# Nanobody design against a Hymenobacter barstar-domain protein

The site posed a problem of mixed chemistry. Its strands exposed aromatic and aliphatic side chains among polar ones, while a neighboring helix carried a tryptophan amid acidic and basic residues. A binder had to cover nonpolar surface without stripping water from charges it could not satisfy.

The target was a barstar (barnase inhibitor) domain-containing protein from Hymenobacter, and the binder was a nanobody (VHH). Every structure and binding outcome described here was computed, not measured.

Target sequence: MRLIAFRPEYQITAEPSRNRIFYKHFAELAQAQELPEYLSDWQQALDAMKPGFTILSDMTELDDVSGPLAKLFEQAQTLLDGRGLRMIATVHAPDVALAHAATSAEAPAKYPRRSFTDLWQADKFLDELAAGA

Starting nanobody: QVQLVESGGGLVQAGGSLRLSCVVSGSISDNYRIGWYRQAPGKQRELVAAILSGGETAYVDSVKGRFTISKDNAKKTVYLQMNSLKPEDTADYFCNLLDFGSGLREVWGQGTQVTVSS

A model of the two together, with the target as the first chain:
Amino acid sequence: MRLIAFRPEYQITAEPSRNRIFYKHFAELAQAQELPEYLSDWQQALDAMKPGFTILSDMTELDDVSGPLAKLFEQAQTLLDGRGLRMIATVHAPDVALAHAATSAEAPAKYPRRSFTDLWQADKFLDELAAGA
Amino acid sequence: QVQLVESGGGLVQAGGSLRLSCVVSGSISDNYRIGWYRQAPGKQRELVAAILSGGETAYVDSVKGRFTISKDNAKKTVYLQMNSLKPEDTADYFCNLLDFGSGLREVWGQGTQVTVSS
Repeated sequence: MRLIAFRPEYQITAEPSRNRIFYKHFAELAQAQELPEYLSDWQQALDAMKPGFTILSDMTELDDVSGPLAKLFEQAQTLLDGRGLRMIATVHAPDVALAHAATSAEAPAKYPRRSFTDLWQADKFLDELAAGA
Repeated sequence: QVQLVESGGGLVQAGGSLRLSCVVSGSISDNYRIGWYRQAPGKQRELVAAILSGGETAYVDSVKGRFTISKDNAKKTVYLQMNSLKPEDTADYFCNLLDFGSGLREVWGQGTQVTVSS
């Protein structure tokens, strides 16, 4: 297990033994806030993975994912092309998950992903998915 | 069943030092991360320092060179040595465990208050 990024706003941990990236986001971005290392941190995490990798994305500290954060996540998602991503499991707080389900139905998912409200269940799901591959 | 108990917080003058402790009770795997977070009034909780089960450490830039995270495996304790304290270090400090064993498990401590007076 390796700490790829350790920033006030987010953390990225690579776990090559399970071919998994763990992403945790702590803070909403202010309107003009920039995260200059964000894409290079993701690139470094992805370079530690093999085809068939999974992403566990912990969003449980957030009230909402909109505006600057959504744009930043879209930019990072472009780095996933051609790398053999198997699944993104995203974890929201329960009330936030209901709000996001209502709003995110507007845009079709480009990448395989599934939403959860429990981090343990999301991680277990990814383990079972990888074993069944 | 796993619990984290923080201690060592208090009032200290700027330039002073404090040592926080996080005692882990219960069984954890050999694949984990323990982190220290802090939350000032009206601010979002932020990660300050972390230590992996293998001994790798990381720090945010605002505390680098002043704070040191360490562990004592025999005592099941993680320490945060805080030196050259500043008023902006005033916050509630929380210990956090990510246990990557059979299914990722996250545990929070109750927190310990650090107040740095000028």

Residues were numbered sequentially along each chain, not by an antibody convention. Each design was compared with the parent sequence, meaning the best one up to that point.

## 1. S102G

The CDR3 change S102G was predicted to destabilize the complex. The binder's Ser102 had formed a backbone hydrogen bond with target Trp120, whereas the glycine design could not be placed reliably. Glycine gives a backbone more freedom, so the loop may have become harder to order. The starting sequence was retained.

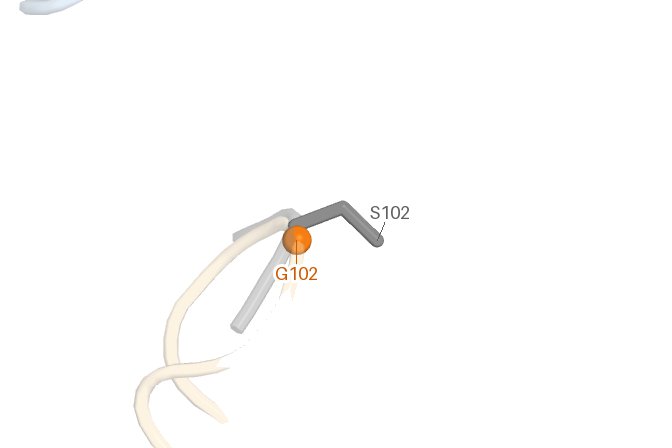
S102G, with no target residue near enough to draw; close-ups show the old side chain in gray, the new one in orange and target residues in blue. Each close-up shows one of several predicted models, with close polar atoms joined by dashes; the text goes by what most predictions agree on, which may be fewer bonds.

## 2. R33F

In CDR1, R33F was predicted to stabilize the complex. Arg33 had hydrogen-bonded to target Gln11 and rested against it. Phenylalanine gave up the bond but kept the packing and reached target Phe6, while the binder's Phe100 gained contacts with target Glu15 and Phe22. A nonpolar side chain probably suited these surroundings better than a charge. This design became the parent sequence.

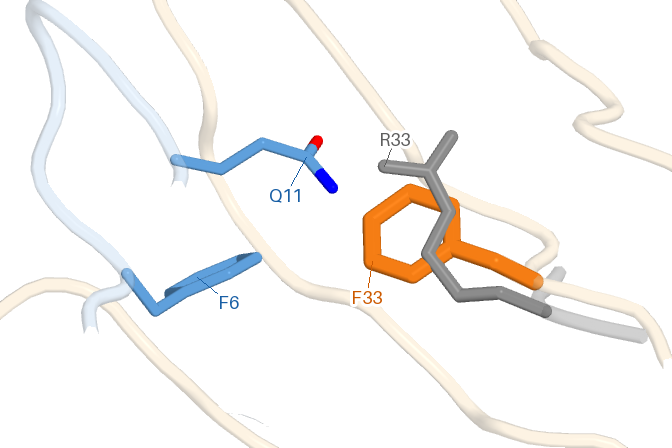
R33F beside target Phe6 and Gln11.

## 3. S102G and G103P

Together, the CDR3 changes S102G and G103P were predicted to stabilize the complex greatly. Gly103 had only grazed target Trp120 and Asp123, but proline sat against both and against Lys124. Position 102 lost its backbone hydrogen bond and merely brushed target Arg18 and Asp123. In the framework, Leu47 gained packing with target Arg7 and Gln11, and Val60 with Arg7.

Proline restricts the backbone and offers a nonpolar ring, which plausibly fitted the loop to the helix. S102G alone had been unfavorable, so proline or the pairing seemed responsible, though G103P was not tested alone. Both changes were carried forward.

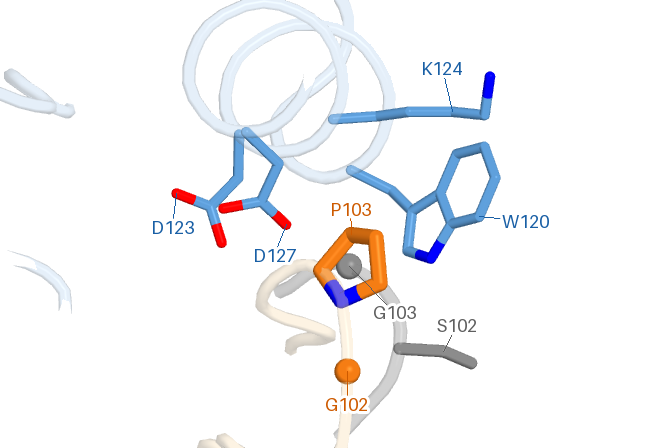
G103P and S102G with target Trp120, Asp123, Lys124 and Asp127.

## 4. F33Y and P103L

Combining F33Y in CDR1 with P103L in CDR3 was predicted to destabilize the complex severely. In the parent sequence, Phe33 lay against target Leu3, Phe6 and Gln11, and Pro103 against the helix. The new design had no dependable binding geometry. Burying a hydroxyl or losing proline's rigidity could each have been costly, but their effects could not be separated. Neither was kept.

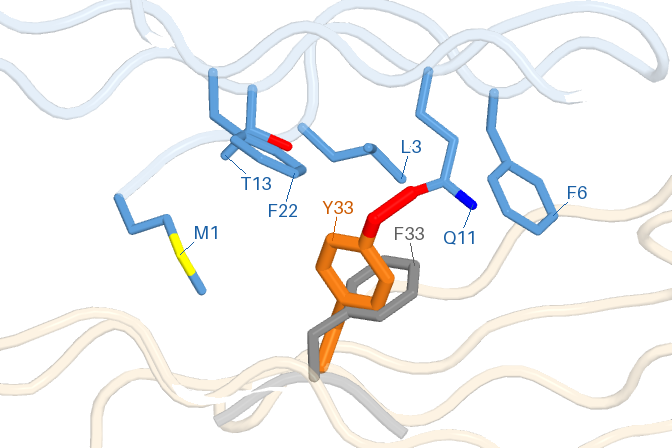
F33Y among target Met1, Leu3, Phe6, Gln11, Thr13 and Phe22.

## 5. G54D

G54D, in CDR2, left the predicted stability essentially unchanged. Neither glycine nor aspartate made a persistent contact with the target, so the added charge probably stayed in solvent. The parent sequence kept Gly54.

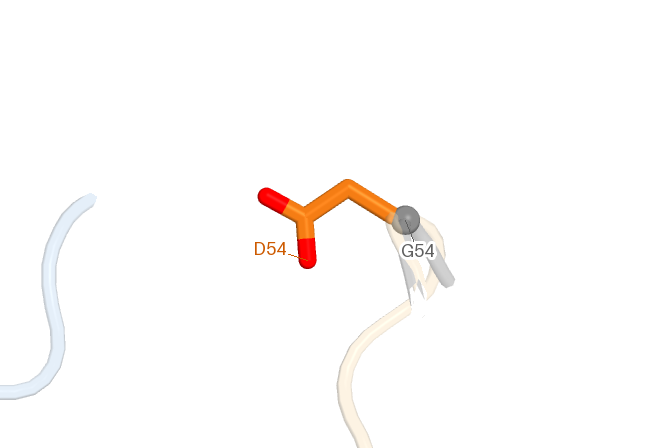
G54D, with no target residue close enough to be shown.

## 6. Y32T and G102S

A less stable complex was predicted for Y32T in CDR1 paired with G102S in CDR3. Position 32 only skimmed target Met1 with either side chain. Ser102 made firmer contacts than glycine, lying against target Arg18 and hydrogen-bonding to Asp127. The binder's Asn31 and Glu106 also gained packing, on target Met1 and Leu119 respectively.

However, framework Leu47 lost its backbone hydrogen bond to target Pro8, and Val60 lost contact with target Arg7. These losses may have outweighed the gains, although neither change could be blamed alone. Both were dropped.

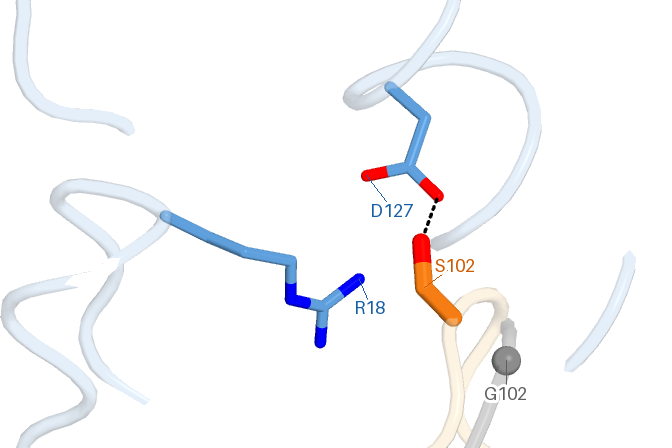
G102S next to target Arg18 and Asp127.

## 7. A58N and L98F

With A58N in CDR2 and L98F in CDR3, the complex was predicted to be about as stable as before. Both larger side chains reached further: position 58 added target Leu3 to its Phe6 contact, and position 98 added target Lys24 to Phe22. Meanwhile, the binder's Phe33 lost target Leu3, and its Leu47 lost target Arg7. Contact appeared to have been redistributed without net benefit, and the parent sequence stood.

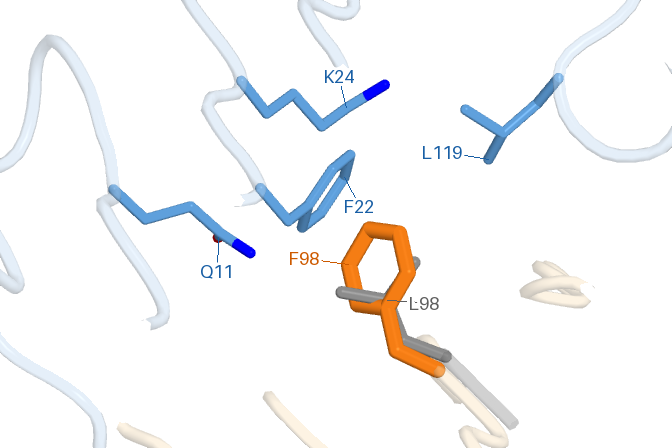
L98F with target Gln11, Phe22, Lys24 and Leu119.

## 8. A58Y and G102H

A58Y in CDR2 plus G102H in CDR3 was predicted to destabilize the complex strongly. Tyr58 kept alanine's packing on target Phe6 and added a hydrogen bond to its backbone, while His102 both packed against and hydrogen-bonded to target Arg18.

The framework, however, lost the bond from Gln44 to the backbone of target Glu28, along with the packing of Glu46 on target Pro8 and Leu47 on target Arg7. One or both bulky residues may have shifted the nanobody on the site. The design was set aside.

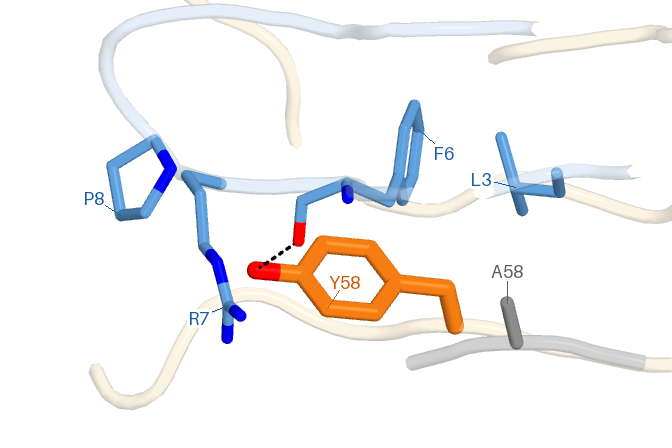
A58Y near target Leu3, Phe6, Arg7 and Pro8.

## 9. F100N

A large destabilization was predicted for F100N in CDR3. Phe100 had rested on target Met1 and Glu15, and with asparagine no reliable arrangement of the complex emerged. A short polar amide probably could not replace the ring's broad packing surface. Phe100 stayed.

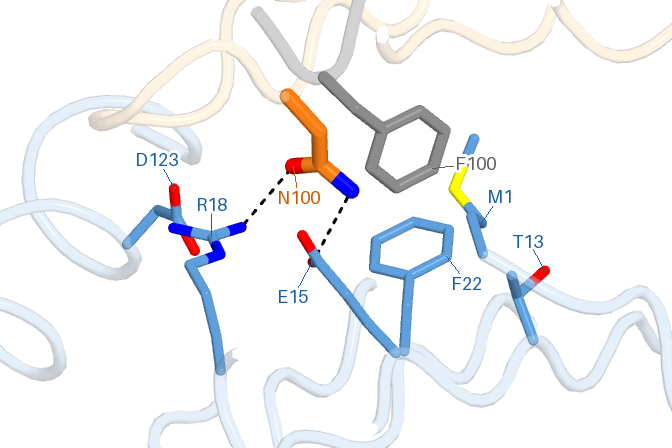
F100N amid target Met1, Thr13, Glu15, Arg18, Phe22 and Asp123.

## 10. F100M

At the same position, F100M was predicted to destabilize the complex sharply. The binder's placement became uncertain, so nothing could be said about whether methionine retained the contacts with target Met1 and Glu15. Because methionine is nonpolar, the two substitutions together suggested that the flat, rigid ring mattered beyond hydrophobicity. The parent sequence was unchanged.

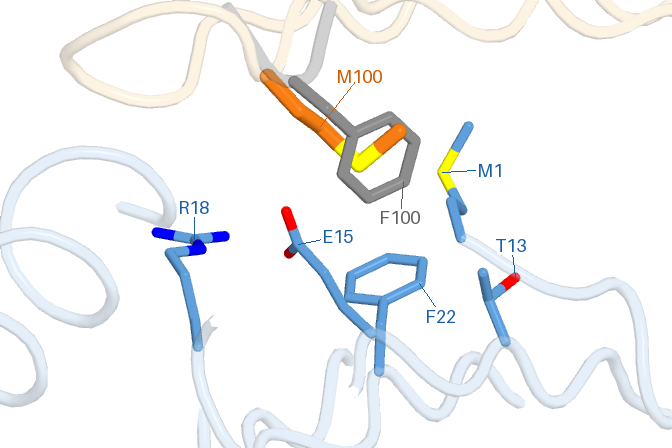
F100M with target Met1, Thr13, Glu15, Arg18 and Phe22.

## 11. F33I

The CDR1 change F33I was predicted to stabilize the complex. Where Phe33 had contacted target Leu3, Phe6 and Gln11, isoleucine lay against Met1. The binder's Asn31 also gained target Met1, while Leu47 lost target Arg7.

The contacts alone did not explain the gain. Across arginine, phenylalanine and isoleucine, the trend suggested a preference for a compact nonpolar side chain, with no need for a ring. Ile33 entered the parent sequence.

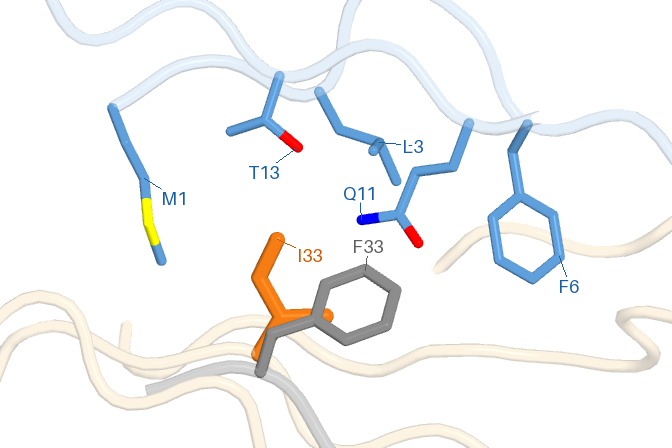
F33I beside target Met1, Leu3, Phe6, Gln11 and Thr13.

## 12. G102D

G102D in CDR3 was predicted to destabilize the complex substantially. Glycine had lightly touched target Arg18, Asp123 and Asp127, but aspartate found no lasting partner. The binder's Pro103 lost target Asp123 and Lys124, and Leu104 lost target Leu56, although Asn31 gained a hydrogen bond to target Glu15. Added bulk, perhaps worsened by repulsion from the target's aspartates, may have displaced the loop. Gly102 was retained.

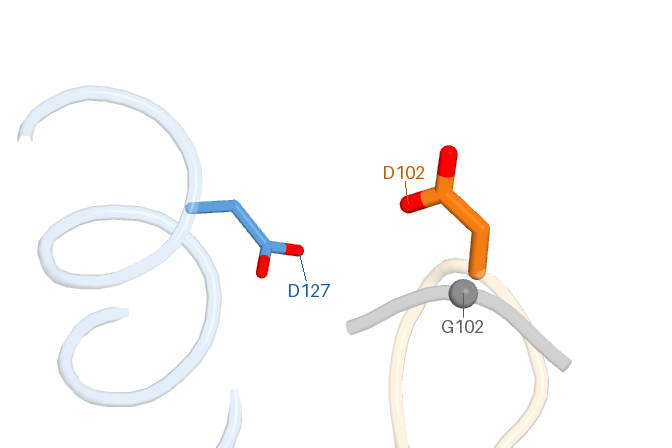
G102D and target Asp127.

## 13. N31P

N31P, in CDR1, was predicted neither to stabilize nor to destabilize the complex appreciably. Proline lay against target Met1 as asparagine had, suggesting that this contact did not depend on the amide. The change was not adopted.

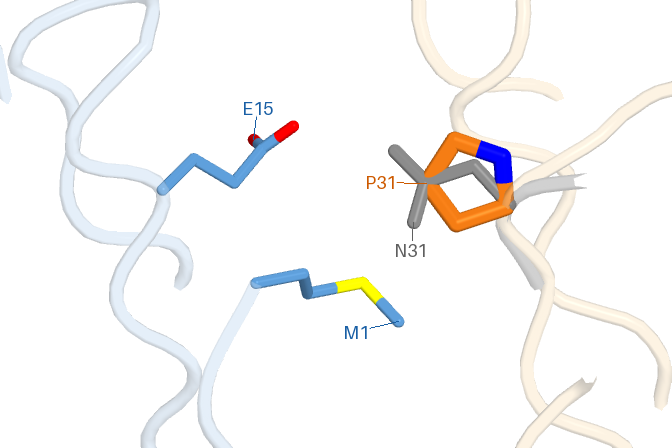
N31P near target Met1 and Glu15.

## 14. G102L

For G102L in CDR3, the prediction was a much less stable complex. Leucine packed against target Arg18, which glycine had only brushed. Yet the binder's Leu104 lost target Leu56, Val60 lost target Arg7, and Leu47 lost its backbone bond to target Pro8. Since neutral and acidic replacements had both fared badly, size or backbone shape seemed a likelier constraint than charge alone. The parent sequence kept glycine.

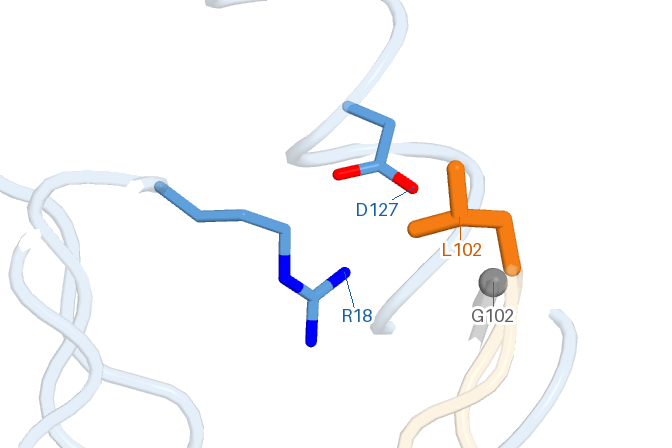
G102L with target Arg18 and Asp127.

## 15. L98F and P103T

The CDR3 pair L98F and P103T was predicted to destabilize the complex greatly. Leu98 had contacted target Phe22, and Pro103 target Trp120, Asp123 and Lys124, but the new design gave no trustworthy placement. L98F had been tolerated alongside A58N in an earlier parent sequence, which cast suspicion on the loss of proline without isolating it. Neither change was kept.

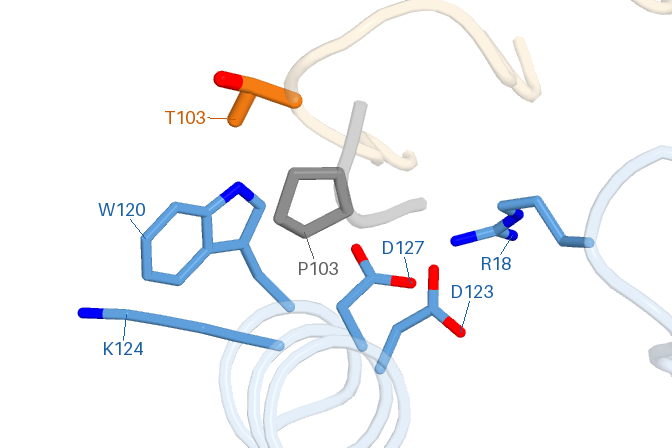
P103T, laid onto the earlier design's pose, with target Arg18, Trp120, Asp123, Lys124 and Asp127.

## The final design and what the target favored

Design 11 was the best overall. It carried R33I, S102G and G103P relative to the start, and was predicted to form a far more stable complex, with a confidently modelled interface.

Final nanobody: QVQLVESGGGLVQAGGSLRLSCVVSGSISDNYIIGWYRQAPGKQRELVAAILSGGETAYVDSVKGRFTISKDNAKKTVYLQMNSLKPEDTADYFCNLLDFGGPLREVWGQGTQVTVSS

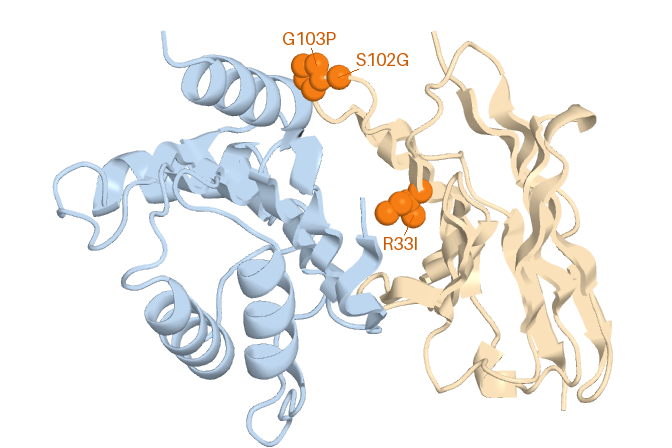
The whole final complex, with the target in pale blue, the binder in pale orange and side chains that differ from the start as orange spheres.

In CDR3, the predictions favored Gly102 followed by Pro103, which set a rigid ring against target Trp120, Asp123 and Lys124. They also favored an aromatic Phe100 over target Met1, Thr13 and Glu15 and, in CDR1, a compact nonpolar Ile33 beside target Met1. The binder's Leu98 and Leu104 covered target Phe22, with Leu104 also reaching Leu56 and Leu119, while Glu106 formed a salt bridge with target Lys24.

The framework supplied much of the remaining modelled interface, although it was never varied. Leu47 and Val60 covered target Phe6, Leu47 bonded through its backbone to target Pro8, Tyr37 hydrogen-bonded to target Gln11, and Arg45 paired with target Glu61. Binder positions 31 and 54 tolerated the single alternatives tried.

The predictions argued against removing the ring at 100 or placing larger side chains at 102 and, less directly, against replacing Pro103. Above all, they favored keeping CDR3 and the framework seated together, since several designs that gained local contacts lost others across the site and were predicted to bind less well.